The target is a DUF4326 domain-containing protein from Hyphomicrobiales.

Target sequence: MTKPVRLQLSRSKGFDLQAASRAANGLPAVNVARPTLFGNPFIHHDPAAAVEAYRRHCEGGTKVFEMGPGKLQFAQNVHRNSLHHAWSEWLRTEGLPALRGKNLACWCKPEVPCHADVLLELANRPQCDEMK

Starting binder sequence: SEAYRKLLESAEALARLFEKIERFGERIPREDIEIGRELVREAKEAKAEVKRLIGEIGDEEVRDRAFDEFWLLLRNVAFIVFDIKKQIRELLQ

Backbone model:
């Protein structure tokens, strides 16, 4: 079973995501960057902090985010109970199934933490789908 | 510009509709199914209009910034519409 990997999108003329994905490991690819529904709504100057917020949003149903000065304050709409519930249900029933077994692409450089890493982990868990 | 003014008006209308839908509730009573269906139709149409107006922006950098500016609103509408449709489906099961 081929292990899905993270890919970097490119604006270079002639870049073809599906061709790059097949060349890497034979799997199809899905773009998970904004503006897709998989995009990371959390913005932070430290990429790892933005990714950690994304992980908490996906895994724990975080109702409260650390709201420091700056960008994390704008995320209040994503932490409302109603939106979190809708996001969680969509992710469980449609989002993650669509990503399972596929390479995931975003603009982030390979060495930079990216929300695609979180999605790769969640979509390809090997166990029996114990529910979130 | 007038094109951007139309976009702002459309986005404001979508934002008001989102608030109305969110207030409609997290759990739809069976007697309100048709109200929910109408809200879903309205939200889908309003969302499509915002996306259409953004797509009509000729300047790529301006268009990308507009998508970025309104992406959170479009995302939130998509998820709340998904939730209402799911609730209605479950009530009719």
């Amino acid at each position: 079973m081929t292990k899905p990997v993270r890919l970097q999108l490119s604006r270079s003329k002639g870049f073809d995501l599906q061709a790059a994905s097949r060349a890497a490991n034979g799997l199809p690819a899905v773009n998970v960057a904004r503006p897709t529904l998989f995009g990371n709504p959390f913005i932070h100057h430290d990429p790892a902090a933005a990714v950690e917020a994304y992980r908490r949003h996906c895994e724990g149903g975080t109702k409260v985010f650390e709201m420091g000065p700056g960008k994390l304050q704008f995320a209040q709409n994503v932490h409302r109970n109603s939106l979190h519930h809708a996001w969680s249900e969509w992710l469980r029933t449609e989002g993650l199934p669509a990503l399972r077994g596929k390479n995931l692409a975003c603009w982030c450089k390979p060495e930079v933490p990216c929300h695609a890493d979180v999605l790769l982990e969640l979509a390809n868990r090997p166990q029996c789908d114990e529910m979130k | 510009s007038e094109a951007y003014r139309k976009l702002l008006e459309s986005a404001e209308a979508l934002a008001r509709l989102f608030e109305k839908i969110e207030r409609f509730g997290e759990r739809i009573p069976r007697e309100d199914i048709e109200i929910g269906r109408e809200l879903v139709r309205e939200a889908k149409e309003a969302k499509a209009e915002v996306k259409r107006l953004i797509g009509e922006i000729g300047d790529e950098e301006v268009r990308d910034r507009a998508f970025d500016e309104f992406w959170l609103l479009l995302r939130n509408v998509a998820f709340i519409v998904f939730d209402i449709k799911k609730q209605i489906r479950e009530l009719l099961q």

All structures and changes in binding described here are computed from modelled interfaces, and none is measured.

## Round 1: position 71

What does the replacement Trp71 to Tyr do in the binder's third helix?

Result: It performs on par with the starting design in silico and is not kept. Trp71 lies against the target loop at Arg34, Pro35, Gly39, Asn40 and Pro41, and hydrogen bonds to the backbone of Pro35 and Thr36. Tyrosine covers the same patch except Asn40 and bonds to the backbone of Thr36 and Gly39. Another large ring with a hydrogen bond donor appears to serve about equally well.

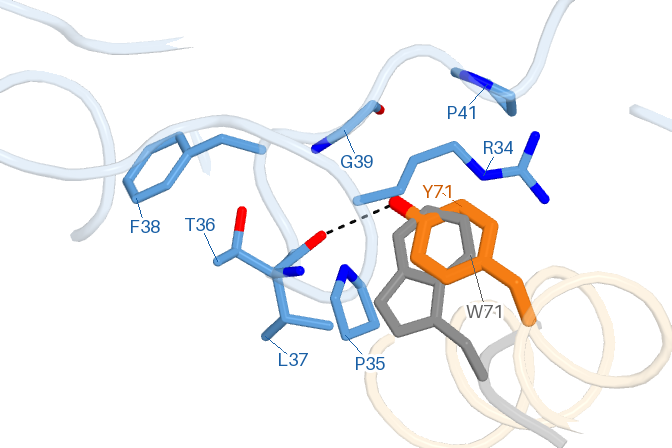
Trp71 to Tyr beside target Arg34, Pro35, Gly39 and Pro41, with the old side chain gray, the new one orange and the target's residues blue. Here and below, any dashes link polar atoms that lie close in one sampled model; the text goes by what most predictions agree on, which may be fewer bonds.

## Round 2: position 75

How does the binder fare with Arg75 to Lys?

Result: It underperforms the starting design by a wide margin in silico. Arg75 rests on target Pro41, whereas the lysine variant cannot be placed reliably on the target. Both residues are positively charged, so charge alone does not seem to be what this position needs.

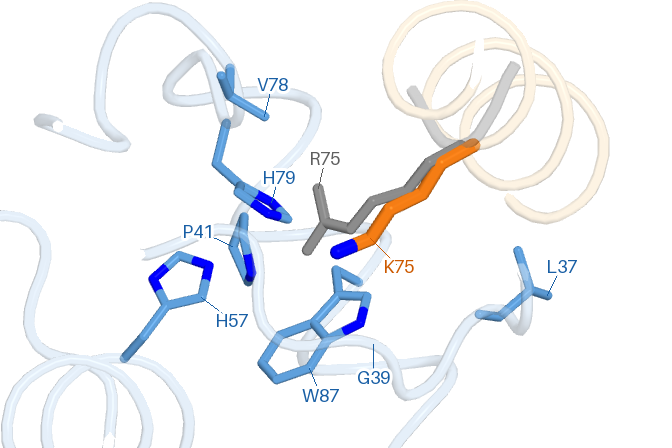
Arg75 to Lys, with target Leu37, Pro41, His57 and Trp87.

## Round 3: position 79

What comes of Phe79 to Ile in the binder?

Result: This replacement outperforms the starting design in silico, and the variant becomes the current lead. Phenylalanine touches target Leu37, Trp87 and Trp90. Isoleucine gives up Trp90, keeps Leu37 and Trp87, and adds Leu83 and Ala86, while binder Arg75 now reaches Trp87 too. The compact, branched side chain probably fits better into this hydrophobic patch between the target's loop and helix.

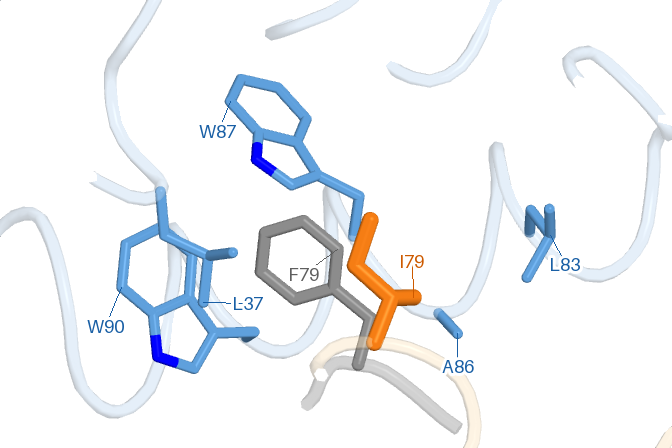
Phe79 to Ile among target Leu37, Leu83, Ala86, Trp87 and Trp90.

## Round 4: position 75

With Ile79 in place, what is the effect of Arg75 to His?

Result: In silico, the variant underperforms the current lead. Here Arg75 lies against target Leu37, Pro41 and Trp87 and hydrogen bonds to His57. Histidine retains only Leu37, so it seems to surrender arginine's reach with nothing in return.

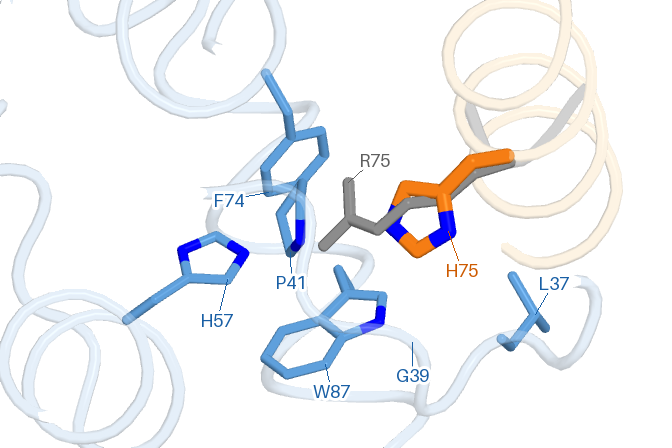
Arg75 to His, with target Leu37, Pro41, His57 and Trp87.

## Round 5: position 71

How does Trp71 to Gln compare with the current lead?

Result: It underperforms heavily in silico. Tryptophan spreads across the target loop from Arg34 to Pro41, but glutamine only touches and hydrogen bonds to Arg34. The binder moves, and its Arg75 leaves target Leu37. A hydrogen bond apparently cannot substitute for the broad, flat surface of a ring.

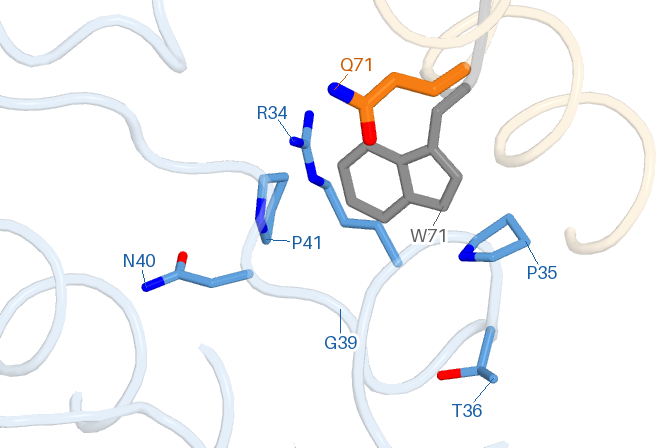
Trp71 to Gln beside target Arg34, Pro35, Gly39, Asn40 and Pro41.

## Round 6: position 82

What follows from Phe82 to Met, farther along the binder's third helix?

Result: Methionine underperforms phenylalanine in silico, so the current lead stands. The ring lies along Glu89, Trp90 and Glu94 on a target helix, whereas methionine contacts Leu37 and Trp90. Binder Arg75 also loses target Leu37 and Trp87, and binder Lys86 loses Glu89. A rigid ring may brace this end of the interface better than a flexible chain does.

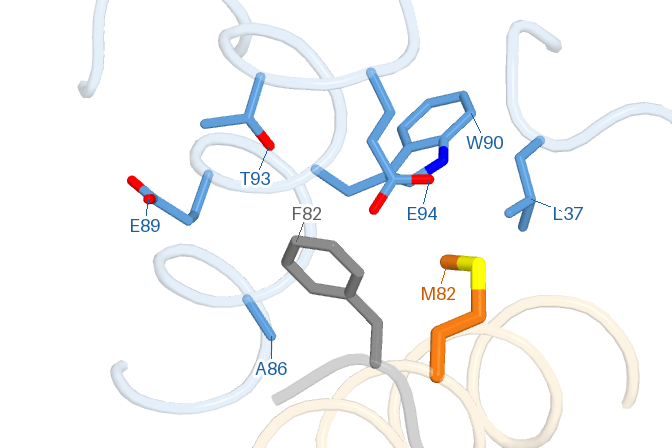
Phe82 to Met, with target Leu37, Glu89, Trp90 and Glu94.

## Round 7: position 75

What happens to the binder with Arg75 to Pro?

Result: The variant outperforms the current lead in silico and takes its place, carrying both Pro75 and Ile79 forward. Proline gives up arginine's contacts with target Pro41, Trp87 and His57 and sits against Pro35 and Leu37. The binder settles into a new position, where its Phe18 meets target His79, its Phe67 meets Arg34, and the backbone of its Glu69 hydrogen bonds to Gln76.

Proline lacks the backbone NH that a helix normally uses for hydrogen bonding, and it often introduces a bend. The gain may therefore come from how the helix sits on the target as much as from proline's own contacts.

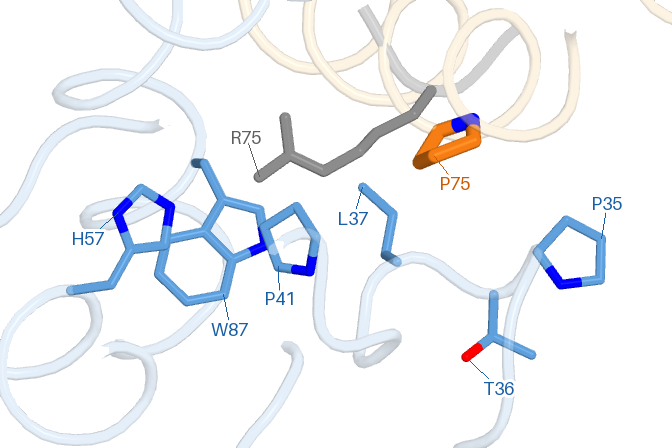
Arg75 to Pro, with target Pro35, Leu37, Pro41, His57 and Trp87.

## Round 8: position 70

What does Phe70 to Leu do to the current lead?

Result: It underperforms badly in silico. Binder Phe70 rests against Leu72 on a target helix, and with leucine in its place no dependable model of the complex emerges. Leucine is also hydrophobic, which suggests that the ring's size or shape matters.

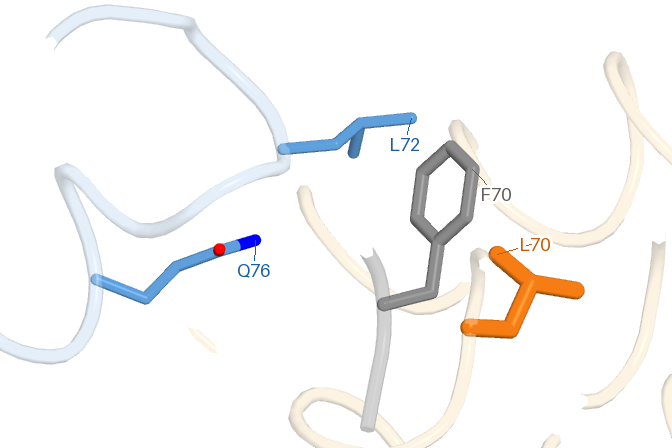
Phe70 to Leu near target Leu72 and Gln76.

## Round 9: position 71

How does the binder respond to Trp71 to Ile?

Result: By a large margin, it underperforms the current lead in silico. Isoleucine makes no lasting contact with the loop that tryptophan covers, and the binder shifts. Its Glu22 gains a salt bridge to target Arg80, but its Phe18, Glu69 and Phe70 lose their partners. Taken with the tyrosine and glutamine variants, this points to a need for a large aromatic side chain.

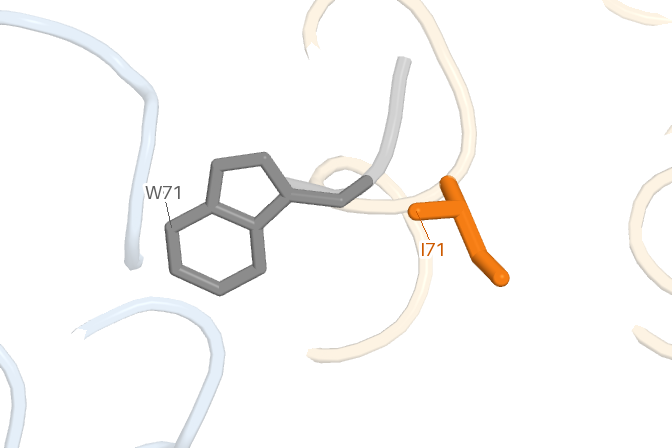
Trp71 to Ile, with the old binder laid onto the new pose and no target residue near enough to draw.

## Round 10: position 78

What is the outcome of Ala78 to Gln in the binder?

Result: The replacement underperforms the current lead in silico. Both side chains touch target Leu37, but with glutamine the binder repositions. Binder Leu72 gains target Pro41 and Ile79 gains Trp90, while Phe18 leaves His79, Phe70 leaves target Leu72, and the backbone of Leu73 loses its bond to Gln76. A polar side chain is probably a poorer neighbour for Leu37 than a methyl group.

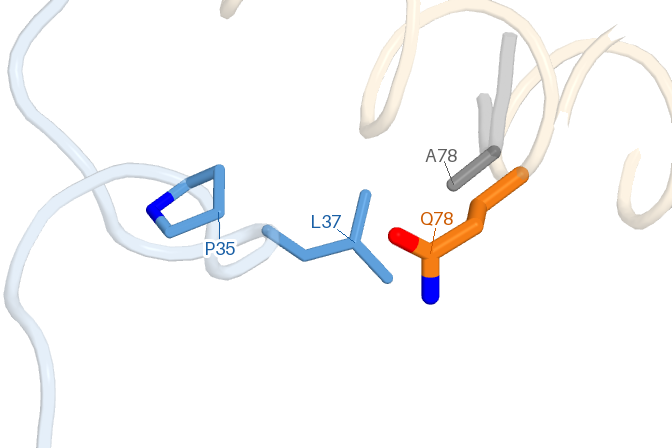
Ala78 to Gln beside target Pro35 and Leu37.

## Round 11: position 79

How does the binder do with Ile79 to Leu?

Result: Leucine underperforms isoleucine sharply in silico. It keeps target Leu37, Leu83 and Trp87 but misses Ala86. The binder moves, breaking the backbone hydrogen bonds from its Glu69 and Leu73 to target Gln76 and pulling Phe70 off target Leu72. The isomers differ in where they branch, so exact shape appears to count. Phenylalanine also misses Ala86 and does less well than isoleucine.

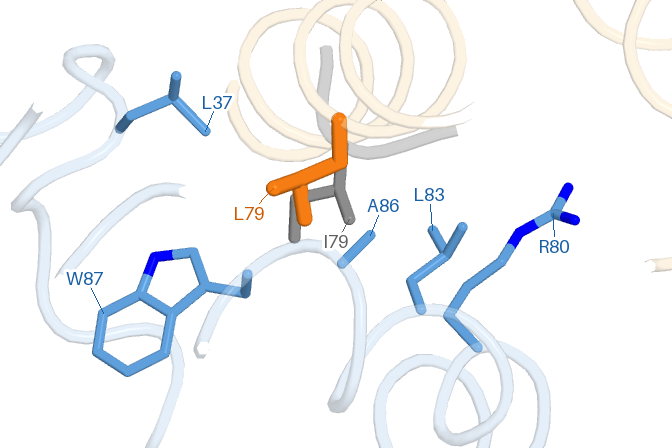
Ile79 to Leu among target Leu37, Leu83, Ala86 and Trp87.

## Round 12: position 75

What does Pro75 to Ile bring?

Result: In silico it underperforms the current lead by a long way. Isoleucine holds target Leu37 but not Pro35, and the contacts that binder Phe18, Phe67 and Glu69 gained with proline disappear. Salt bridges form from binder Glu22 to target Arg80 and from Asp64 to Arg11, and Trp71 bonds to the backbone of Pro35, yet these do not compensate. Proline seems to offer more than a hydrophobic surface.

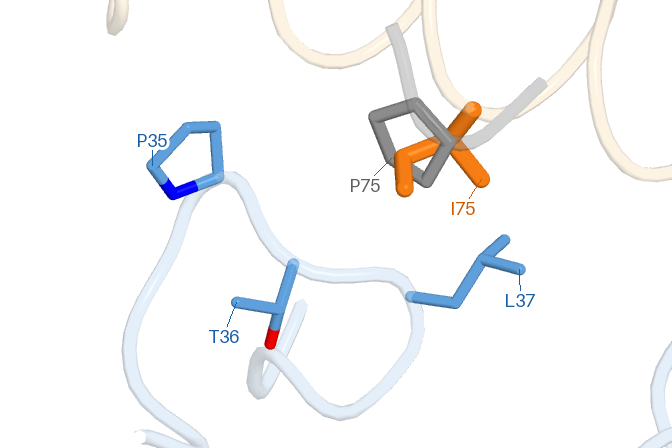
Pro75 to Ile beside target Pro35, Thr36 and Leu37.

## Round 13: position 86

What happens with Lys86 to His, near the end of the binder's third helix?

Result: The variant markedly underperforms the current lead in silico. Lys86 lies against target Glu89, and with histidine the binder's placement becomes uncertain. A long, positive side chain plausibly suits an acidic neighbour better than a short, mostly neutral ring, though this contact alone hardly explains so large a drop.

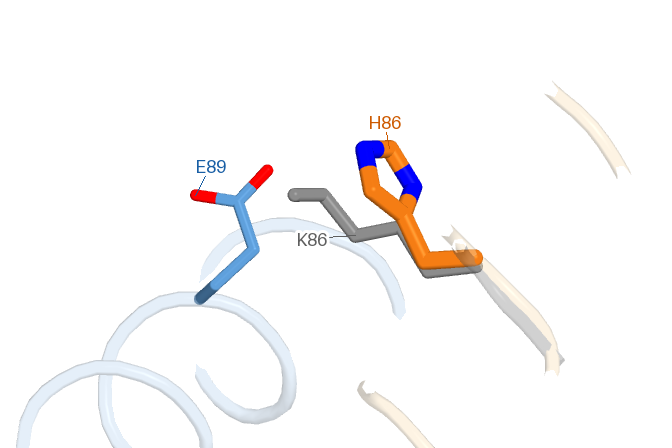
Lys86 to His near target Glu89, with the variant laid onto the earlier design's pose.

## Round 14: position 69

How does Glu69 to Asn affect the binder?

Result: Asparagine underperforms glutamate by a wide margin in silico. The backbone of Glu69 hydrogen bonds to target Gln76, while Asn69 has no consistent partner. Binder Leu72 and Leu73 also lose Gln76, although Ile79 gains Trp90. Since the original bond uses the backbone, the effect is probably indirect. Asparagine favors helices less than glutamate does and may unsettle this stretch.

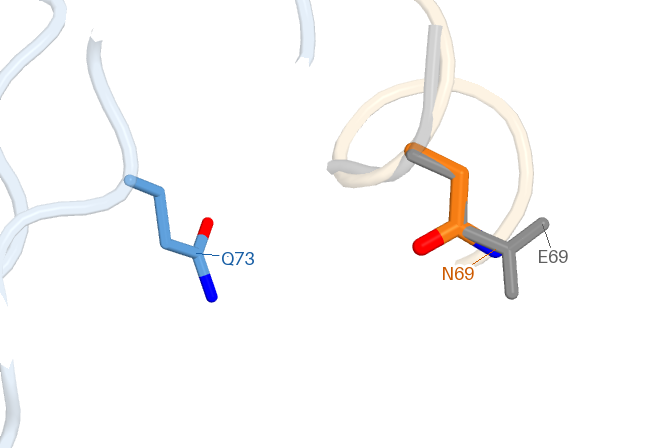
Glu69 to Asn near target Gln73.

## Round 15: position 70

What results from Phe70 to His in the binder?

Result: This variant greatly underperforms the current lead in silico. Histidine does not maintain phenylalanine's contact with target Leu72. Binder Phe18 loses target His79, and the backbone bonds from Glu69 and Leu73 to Gln76 go as well. Given the leucine result, the position seems to need a ring that is both large and nonpolar.

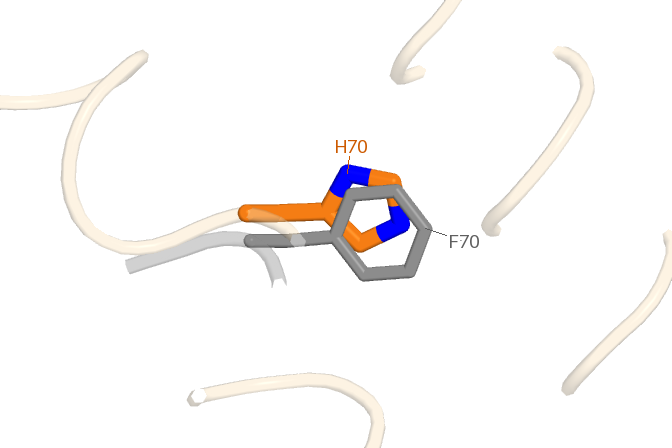
Phe70 to His, with the old binder laid onto the new pose and no target residue within drawing range.

## Round 16: position 75

How does Pro75 to Val compare?

Result: Valine underperforms proline severely in silico. Like isoleucine, it touches target Leu37 without Pro35, and the contacts of binder Phe18, Phe67 and Glu69 are lost. The binder shifts and forms salt bridges from its Glu60 and Asp64 to target Arg11 and from Asp68 to Arg34. Valine is close to proline in size, which supports the idea that proline's ring and backbone geometry are what matter.

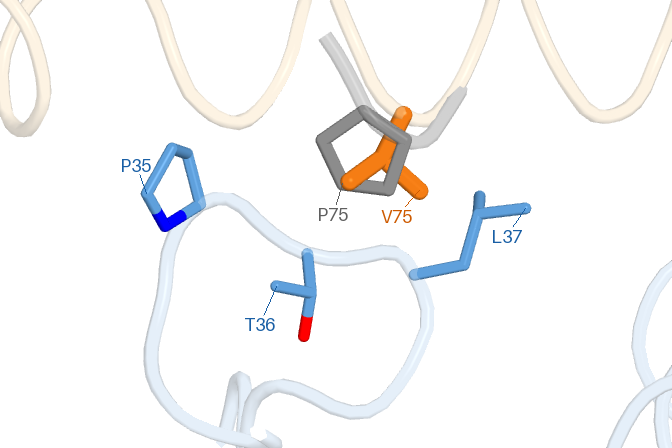
Pro75 to Val beside target Pro35, Thr36 and Leu37.

## Round 17: position 76

What is the effect of Asn76 to Asp in the binder?

Result: In silico, the replacement drastically underperforms the current lead. Asn76 hydrogen bonds to the backbone of target Gln76 and lies against Arg80 and Leu83. The aspartate variant yields no reliable arrangement on the target. Aspartate has nearly the same shape but lacks the amide's hydrogen bond donor, and its charge may be costly beside Leu83, even with Arg80 nearby.

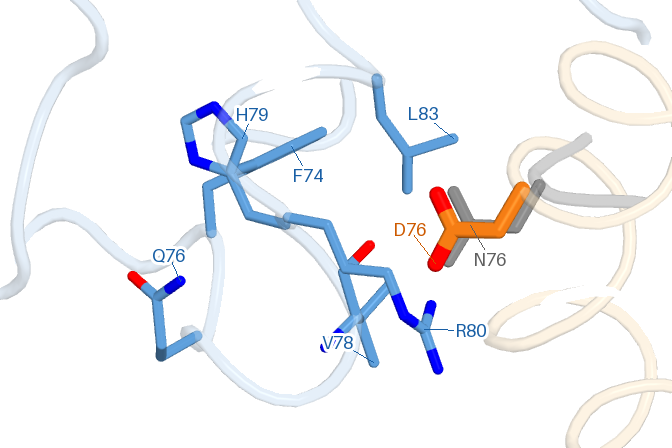
Asn76 to Asp, with target Gln76, Arg80 and Leu83.

## Round 18: position 78

What comes of Ala78 to Ser in the binder?

Result: It underperforms the current lead substantially in silico. Serine still touches target Leu37, but the binder moves, with its Glu69 and Leu72 leaving target Gln76 and its Phe70 leaving target Leu72. Serine is small, so bulk is an unlikely cause. Polarity, which it shares with glutamine, is a plausible one, and its weaker helix preference may add to the cost.

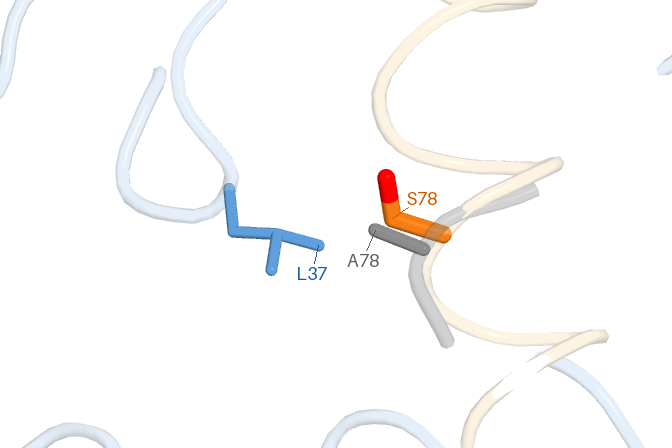
Ala78 to Ser beside target Leu37.

## The final design

The best design is the lead from round 7, which carries Phe79 to Ile and Arg75 to Pro. It far outperforms the starting design in silico, and its interface is predicted with confidence.

Final binder sequence: SEAYRKLLESAEALARLFEKIERFGERIPREDIEIGRELVREAKEAKAEVKRLIGEIGDEEVRDRAFDEFWLLLPNVAIIVFDIKKQIRELLQ

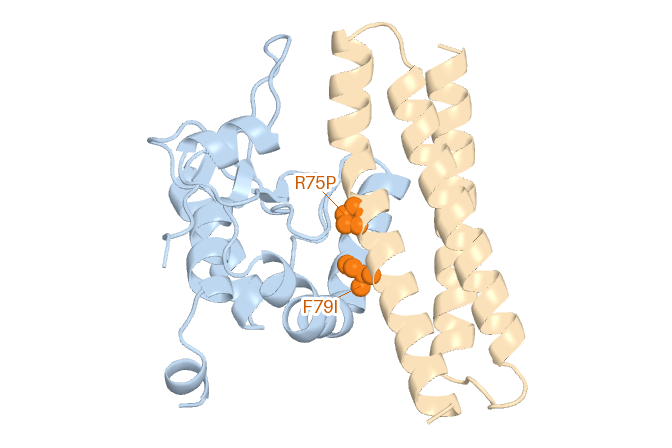
The whole final complex, with the target pale blue, the binder pale orange and the side chains that differ from the start as orange spheres.

## What does this target want from a binder?

The predictions favor a helix that lies across both the target's loop from Arg34 to Pro41 and its neighbouring helical surfaces. Facing the loop, they favor a large aromatic residue at binder position 71, either tryptophan or, as tested in the starting design, tyrosine. Around target Leu37, they favor proline at binder position 75, a small nonpolar alanine at 78, and isoleucine at 79, which also reaches target Leu83, Ala86 and Trp87.

Facing the target's helices, the models prefer binder Phe70 against Leu72, Phe82 against Trp90 and its acidic neighbours, and Lys86 beside Glu89. Target Gln76 is a hydrogen bonding hub, best served in these models by the neutral amide of binder Asn76 and the backbone of Glu69 and Leu73.

The predictions argue against shrinking or removing the aromatic rings at binder positions 70, 71 and 82, placing polar residues at 78, or adding a negative charge at 76. They also disfavor trading the overall fit for extra salt bridges. Even replacements that look conservative, such as leucine for Ile79 or valine for Pro75, carry a large predicted cost.